# DUF1801 domain-containing protein: minibinder design notes

The chosen face of this target poses a mixed chemical problem. A greasy, aromatic patch lies close to acidic side chains, basic side chains and several histidines, so a binder must bury hydrophobic surface while placing its charges with care. The target is a DUF1801 domain-containing protein from a Verrucomicrobiota bacterium, and the binder is a 78-residue minibinder. The structures here are models, and every effect on binding is a computed estimate, not a laboratory result.

Target sequence: MNRDFESIFASLREILRRHSKNLTVTEDTPTRYTLNGGKHPTHKTPVDIAWIHIGKNYVSFHHMGVYGCERLRESLSPALKARMQGESCFNFKKPDEALFKELDQMTVHGFAAFRKAGHL

Starting binder sequence: VPEKYKGLSPARLHIISQVETNQDDLLNITTYLKMILFILVYMPGNMKKAKEYAVKAKKIAQKAVRDAEKVIKSIEAN

In silico complex, binder last:
Amino acid sequence: MNRDFESIFASLREILRRHSKNLTVTEDTPTRYTLNGGKHPTHKTPVDIAWIHIGKNYVSFHHMGVYGCERLRESLSPALKARMQGESCFNFKKPDEALFKELDQMTVHGFAAFRKAGHL
Amino acid sequence: VPEKYKGLSPARLHIISQVETNQDDLLNITTYLKMILFILVYMPGNMKKAKEYAVKAKKIAQKAVRDAEKVIKSIEAN
Repeated sequence: MNRDFESIFASLREILRRHSKNLTVTEDTPTRYTLNGGKHPTHKTPVDIAWIHIGKNYVSFHHMGVYGCERLRESLSPALKARMQGESCFNFKKPDEALFKELDQMTVHGFAAFRKAGHL
Repeated sequence: VPEKYKGLSPARLHIISQVETNQDDLLNITTYLKMILFILVYMPGNMKKAKEYAVKAKKIAQKAVRDAEKVIKSIEAN
């Protein structure tokens, strides 16, 4: 395992952990951290809403609350957008504390938007 | 060479790399399936996007079969 990947994973895991109130942690391993969502209006089973995993070439950070909020996605810095794949996935090969700080702020706003919509 | 693989022959390291590529295929498939499930639960009007993710998952599944075939061939050669 790439030593940078372990460091990246630890930083990204802490970002999700800090904002995990009222969410369910369904994976918590050295290579995976997954948050399940809260209540669902028509289903009793929550689905995954944010997760991190170590892949072969990247450590990937996923936040589906960001997927659902176009204004939040449009507000991201060009540097963070350059790491984005699709609309909710961010891939990292190397640590970047400035990007991780922005990612933390994005995570707060993504969950806040999700709570405002009544999904958490 | 990762610490857990030190001391293995080059032939075994090559097979391990192929296996790890195949594992990565499954992670990527799972990622798109999680995105589909999210859309179905929280954004049911966005079925066009759910279909796009399903097509991507299908393409990766096809790659996963080809990558598994490479693993089989490499094991048979050694």

In the starting model, binder helix 1 did most of the work. K34 formed salt bridges with target E27 and D48 and packed on W51. F38 sat among target I49, M64, Y67 and F114, with M35 on M64 and I39 on Y67. Towards one end of the helix, D24 and T21 bonded to target K56, L27 lay on H53 and T31 on H62. Towards the other, V41 and Y42 covered H40 and V47. Beyond the helix, N46 in the loop and K49 and Y53 in helix 2 met target Y67, and K49 also paired with E87. Each design below was compared with the baseline, meaning the best design so far.

Design 1 carried K34L/K49R. It was predicted to be strongly damaging, and the baseline stayed as it was. K34 in helix 1 had paired with target E27 and D48, while K49 in helix 2 had paired with E87 and packed on Y67. The variant's modelled placement was too uncertain to show new contacts. A likely factor is that leucine cannot neutralize the two acids, whereas arginine keeps the positive charge at 49.

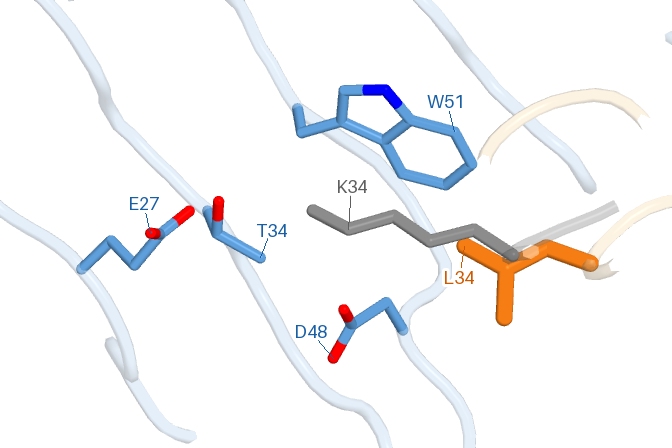
The close-up shows K34L, with the old side chain in gray and the new one in orange, near target E27, T34, D48 and W51 in blue. Here and below, any dashes link polar atoms that lie close in one sampled model; the text counts only contacts that most of the models share.

Design 2 combined V41G/Y42I/Y53W. The set was predicted to be tolerated, with no real change, so the baseline was kept. At the end of helix 1, V41 had packed on target H40 and V47; G41 made only marginal contact. I42 gave up H40 and F114 but held V47 and H119 and reached G38 and K39. In helix 2, W53 still packed on Y67, as Y53 had. Retained hydrophobic contact may have offset what glycine lost.

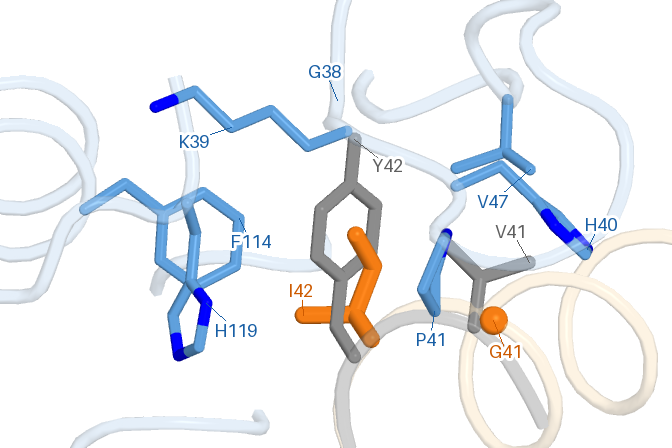
The close-up shows V41G and Y42I near target G38, K39, H40, P41, V47, F114 and H119.

Design 3 paired I39M/K49R. This too was predicted to be tolerated, and neither mutation was carried forward. M39 in helix 1 packed on target Y67 just as I39 had. R49 kept the salt bridge with E87 but lost its packing on Y67, and M43 in the loop lost G68. The like-for-like swaps, greasy for greasy and positive for positive, plausibly explain the small effect.

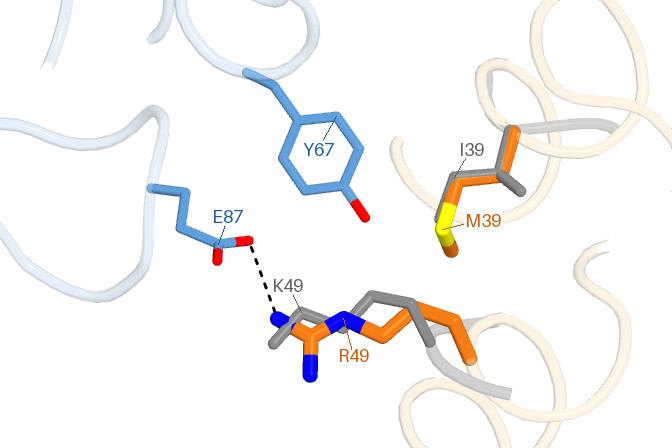
The close-up shows I39M and K49R near target Y67 and E87.

Design 4 brought in F38G/I39Y. It was predicted to be damaging, and the baseline stood. F38, in the middle of the helix 1 contact surface, had packed on target I49, M64, Y67 and F114, and its neighbor I39 on Y67. No reliable placement came out for the variant. Glycine has no side chain to fill the space of a phenylalanine, which may account for part of the loss.

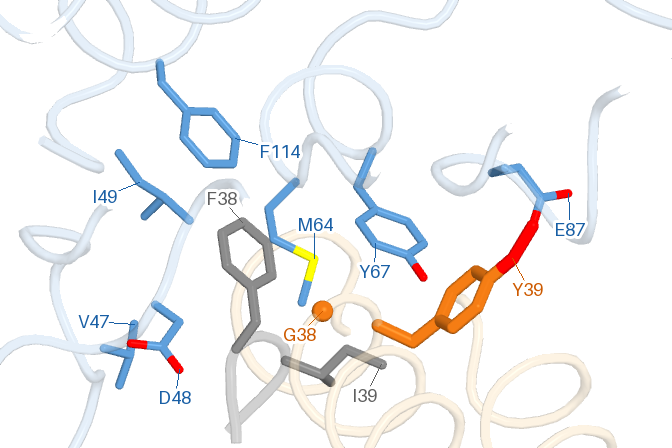
The close-up shows F38G and I39Y near target V47, D48, I49, M64, Y67, E87 and F114.

Design 5 made three changes in helix 1, L27V/F38Y/I39F. Together they were predicted to be damaging, so none was kept. L27 had rested on target H53, F38 on the hydrophobic cluster and I39 on Y67. The model was again too unsure to show replacements for those contacts. One possible cost is the hydroxyl that F38Y brings to a mostly greasy pocket, but the three effects cannot be separated.

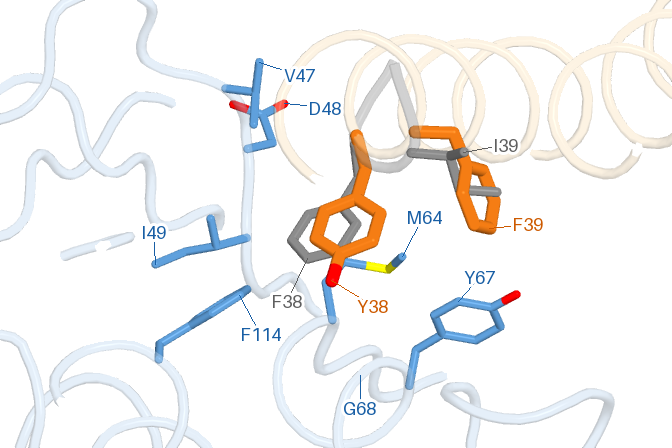
The close-up shows F38Y and I39F near target V47, D48, I49, M64, Y67, G68 and F114.

Design 6 tested K34N/Y42H. The pair was predicted to be damaging and was set aside. K34 had bridged target E27 and D48; Y42, near the end of helix 1, had packed on H40, V47, F114 and H119. The variant had no dependable modelled position. Asparagine is neutral, so the loss of charge opposite two acids is a reasonable suspect, though Y42H may have contributed.

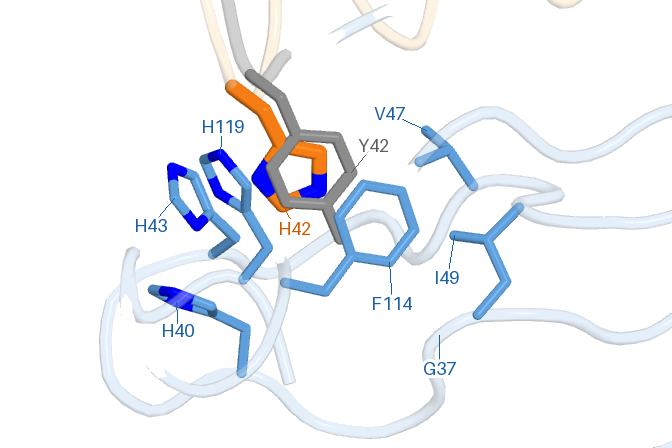
The close-up shows Y42H near target G37, H40, H43, V47, I49, F114 and H119.

Design 7 introduced S17D/T31D, both in helix 1. It was predicted to be advantageous, and both mutations entered the baseline. S17 had made only slight contact with target K56, whereas D17 formed a salt bridge with it. T31 had packed on H62; D31 hydrogen-bonded to W51 and H53 and packed on H53 and H62. F38 also gained V47, although K34 now lay near the like charge of R32. The added acids probably suited the lysine and the polar groups around them.

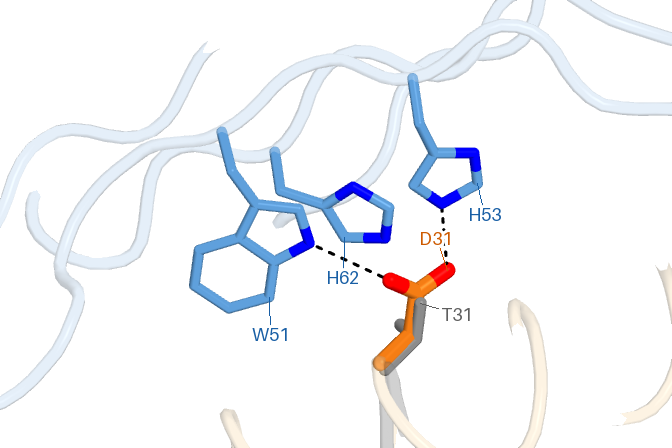
The close-up shows T31D near target W51, H53 and H62.

Design 8 added L37Q/Y42M/I72R to that baseline. It was predicted to be strongly advantageous, and all three mutations were carried forward. In helix 1, Q37 packed on target V47, which L37 had only grazed, while M42 kept V47 and H119 but gave up F114. R72, in helix 2, had no steady target contact, like I72 before it. K34 gained a hydrogen bond to T34 and moved clear of R32, but F38 lost V47 and K49 lost its E87 salt bridge. These modest exchanges do not fully explain so large a gain.

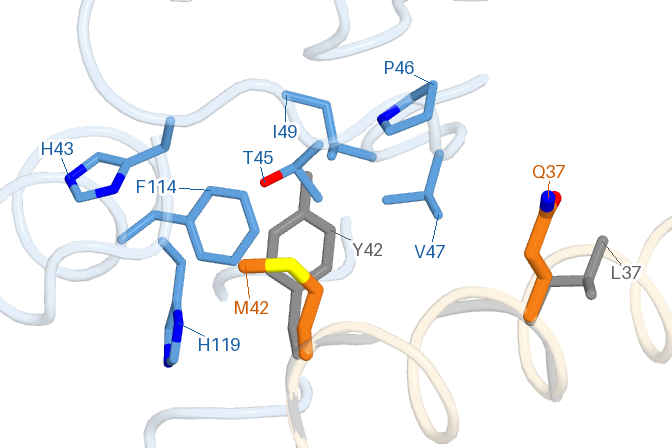
The close-up shows L37Q and Y42M near target H43, T45, P46, V47, I49, F114 and H119.

Design 9 carried E3Y/L27F. It was predicted to be strongly damaging, and the baseline did not change. Position 3, in the N-terminal loop, had no steady target contact either way. F27 kept L27's packing on target H53 and added R32, yet E20 lost K56 and D31 lost its packing on H53. The bulkier ring may have disturbed its neighbors.

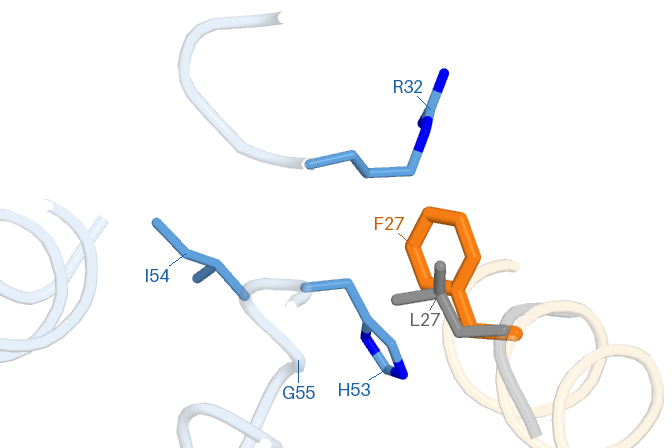
The close-up shows L27F near target R32, H53, I54 and G55.

Design 10 joined D17S/D24N/K34Y, all in helix 1. The combination was predicted to be strongly damaging and was dropped. S17 lost the salt bridge with target K56, while N24 kept D24's packing on K56 and its bond to that residue's backbone. Y34 hydrogen-bonded to E27 and R32 and still packed on W51, but it lost D48, T34 and both salt bridges. Fewer charge pairs are the likeliest common cause.

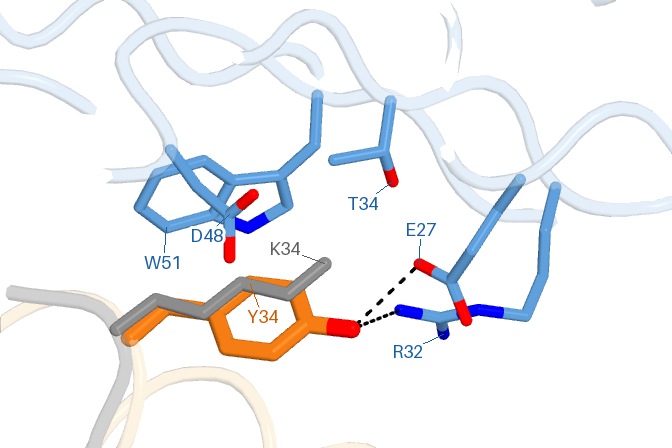
The close-up shows K34Y near target E27, R32, T34, D48 and W51.

Design 11 placed D31M/K34G/F38P in helix 1. It was predicted to be strongly damaging, leaving the baseline in place. The old residues had bonded to target W51, H53 and H62 (D31), paired with E27 and D48 (K34) and packed on M64 and F114 (F38). The variant could not be placed with confidence. Proline tends to break a helix, which may have compounded the lost side chains.

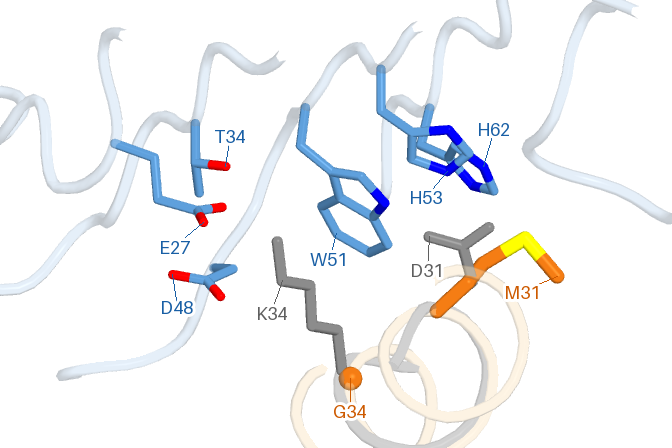
The close-up shows D31M and K34G, laid onto the earlier design's pose, near target E27, T34, D48, W51, H53 and H62.

Design 12 combined P2I/D24E/L27F. It was predicted to be strongly damaging, and none of it was retained. I2, in the N-terminal loop, grazed target M1 as P2 had. E24 kept D24's contacts with K56 and added G55, and F27 packed on R32 as well as H53. Meanwhile D31 lost its hydrogen bond and packing at H53, and K34 lost T34. The extra bulk at 24 and 27 may have cost more than its contacts returned.

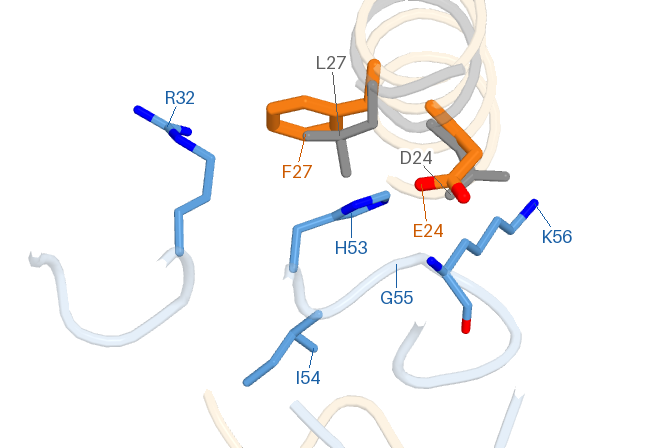
The close-up shows D24E and L27F near target R32, H53, I54, G55 and K56.

Design 13 tried K34L/V41W/M42S along helix 1. This was predicted to be strongly damaging, so the baseline remained. L34 still packed on target D48 and W51 but lost the salt bridges and the bond to T34. W41 gave up T45, kept V47 and spread over G38, H40 and H119, whereas S42 lost V47 and only brushed H119. Leaving the acids unpaired is a plausible reason that wider packing did not help.

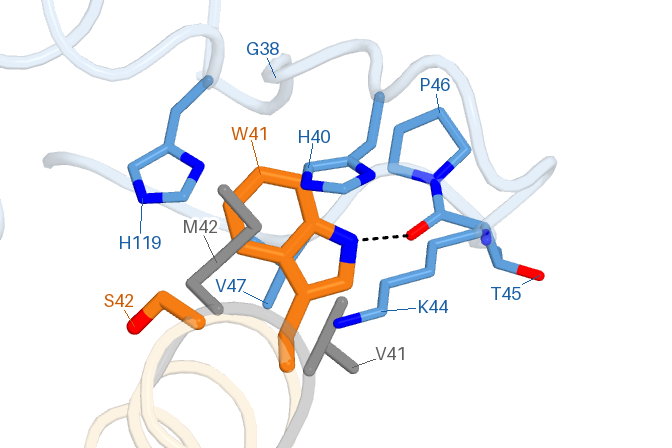
The close-up shows V41W and M42S near target G38, H40, K44, T45, P46, V47 and H119.

Design 14 held D24F/K49Y. The pair was predicted to be strongly damaging and went no further. F24 packed on target G55 and K56 but lost D24's hydrogen bond to the K56 backbone. In helix 2, Y49 kept Y67 and added E87. D17 and E20 also lost their contacts with K56, and K34 lost T34. Trading an acid for a ring beside a lysine probably hurt.

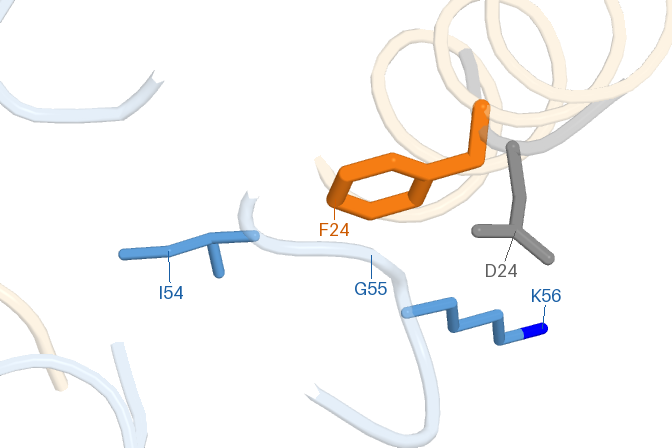
The close-up shows D24F near target I54, G55 and K56.

Design 15 carried L27Y/D31R/I39W, all in helix 1. It was predicted to be strongly damaging, and the baseline held. Y27 gained hydrogen bonds to target W51 and H62, and W39 gained one to Y67, as did Y53. R31, however, kept only its packing on H62, and M35 lost W51, Q37 lost V47 and K34 lost T34. Reversing the charge at 31 may have outweighed the new bonds.

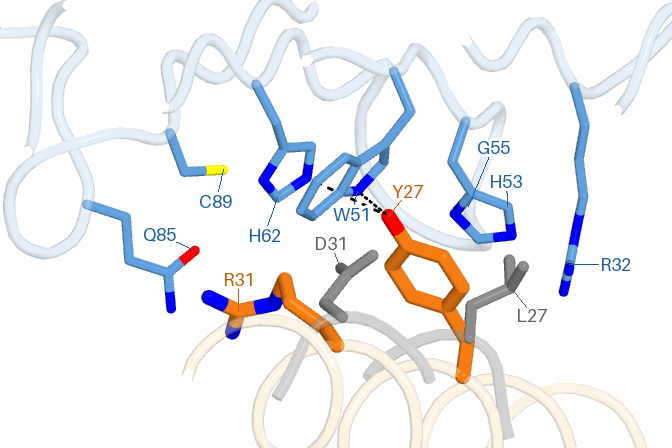
The close-up shows L27Y and D31R near target R32, W51, H53, G55, H62, Q85 and C89.

Design 16 included Y5I/D31N/K34D. It was predicted to be strongly damaging, and its mutations were discarded. Position 5, in the N-terminal loop, lacked steady target contact before and after. N31 kept most of D31's contacts but not the hydrogen bond to target H62. D34 still packed on W51, yet lay close to D48. Repulsion between those two acids is a natural explanation.

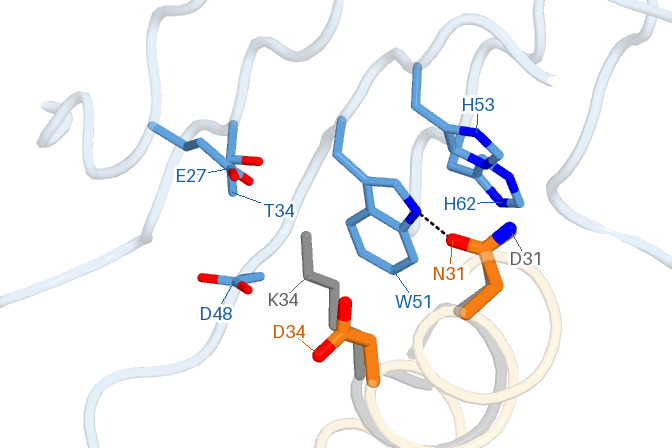
The close-up shows D31N and K34D near target E27, T34, D48, W51, H53 and H62.

Design 17 had M35I/Q37L/K58I. It was predicted to be damaging, and the baseline was unchanged. I35 packed on target W51 and M64 as M35 had, but L37 only skimmed V47, and position 58 in helix 2 had no steady contact either way. Elsewhere, F38 gained V47 and V41 gained P46, while K34 lost T34, M43 lost G68 and K49 lost Y67. These mixed shifts give no clear single cause.

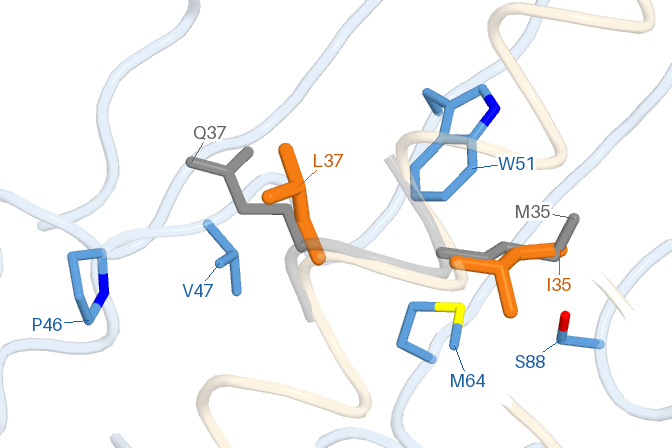
The close-up shows M35I and Q37L near target P46, V47, W51, M64 and S88.

Design 18 paired L27Y/V41M in helix 1. It was predicted to be strongly damaging and was not adopted. Y27 packed on target R32 and H53, and M41 swapped T45 for P46 while holding V47. K49 regained its salt bridge with E87, but E20 lost K56, D31 lost its packing on H53 and K34 lost T34. Larger side chains may have upset the surrounding polar contacts.

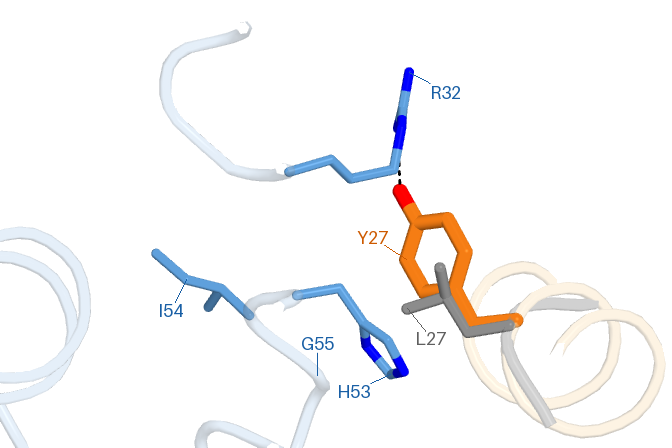
The close-up shows L27Y near target R32, H53, I54 and G55.

Design 19 tested M35Q/K49L. It was predicted to be strongly damaging, and the baseline was kept. Q35 stayed on target W51 and M64, and L49 stayed on Y67. The losses lay elsewhere: E20 from K56, K34 from T34 and Q37 from V47. A polar amide against methionine and tryptophan is probably a poorer match than M35, though K49L may share the blame.

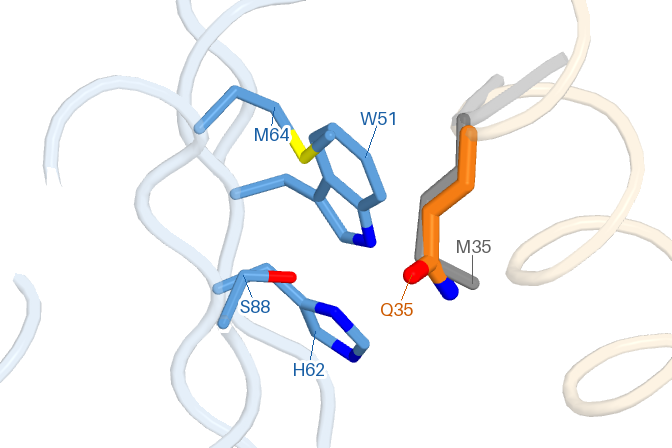
The close-up shows M35Q near target W51, H62, M64 and S88.

Design 8 finished as the overall best, predicted to be far better than the start. It carries S17D/T31D/L37Q/Y42M/I72R.

Final binder sequence: VPEKYKGLSPARLHIIDQVETNQDDLLNITDYLKMIQFILVMMPGNMKKAKEYAVKAKKIAQKAVRDAEKVRKSIEAN

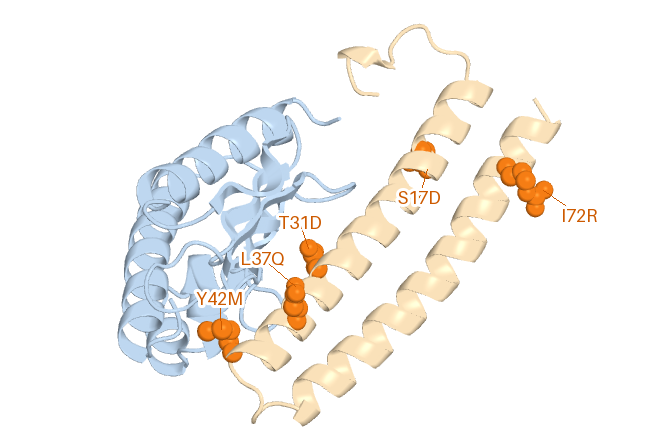
The whole final complex shows the target in pale blue and the binder in pale orange, with the side chains that differ from the start as orange spheres.

## What this target wants from a binder

The predictions favor one helix that matches charge at its polar contacts and stays greasy in between. Position 34 wants a lysine facing target E27 and D48: every design that replaced it did worse, though always alongside other mutations. Near K56, acids at 17 and 24 fit best, and D31 suits the polar groups of W51, H53 and H62.

Between these, L27, M35 and F38 should stay hydrophobic and close to their present size. Even substitutes that kept contact at 27 and 35 came in losing combinations. Position 39 accepted methionine, but aromatic residues there appeared only in damaging sets. At 42, isoleucine was tolerated and methionine came with a large gain, while histidine and serine came with losses. Q37 is favored over leucine, with the doubt that its partners changed too. At 49, a positive charge looks safest.

The main things to avoid are an acid at 34, lost acids near K56, and helix breakers or missing side chains at the center. New contacts alone are a poor guide, since several designs gained them and were still predicted to bind less well.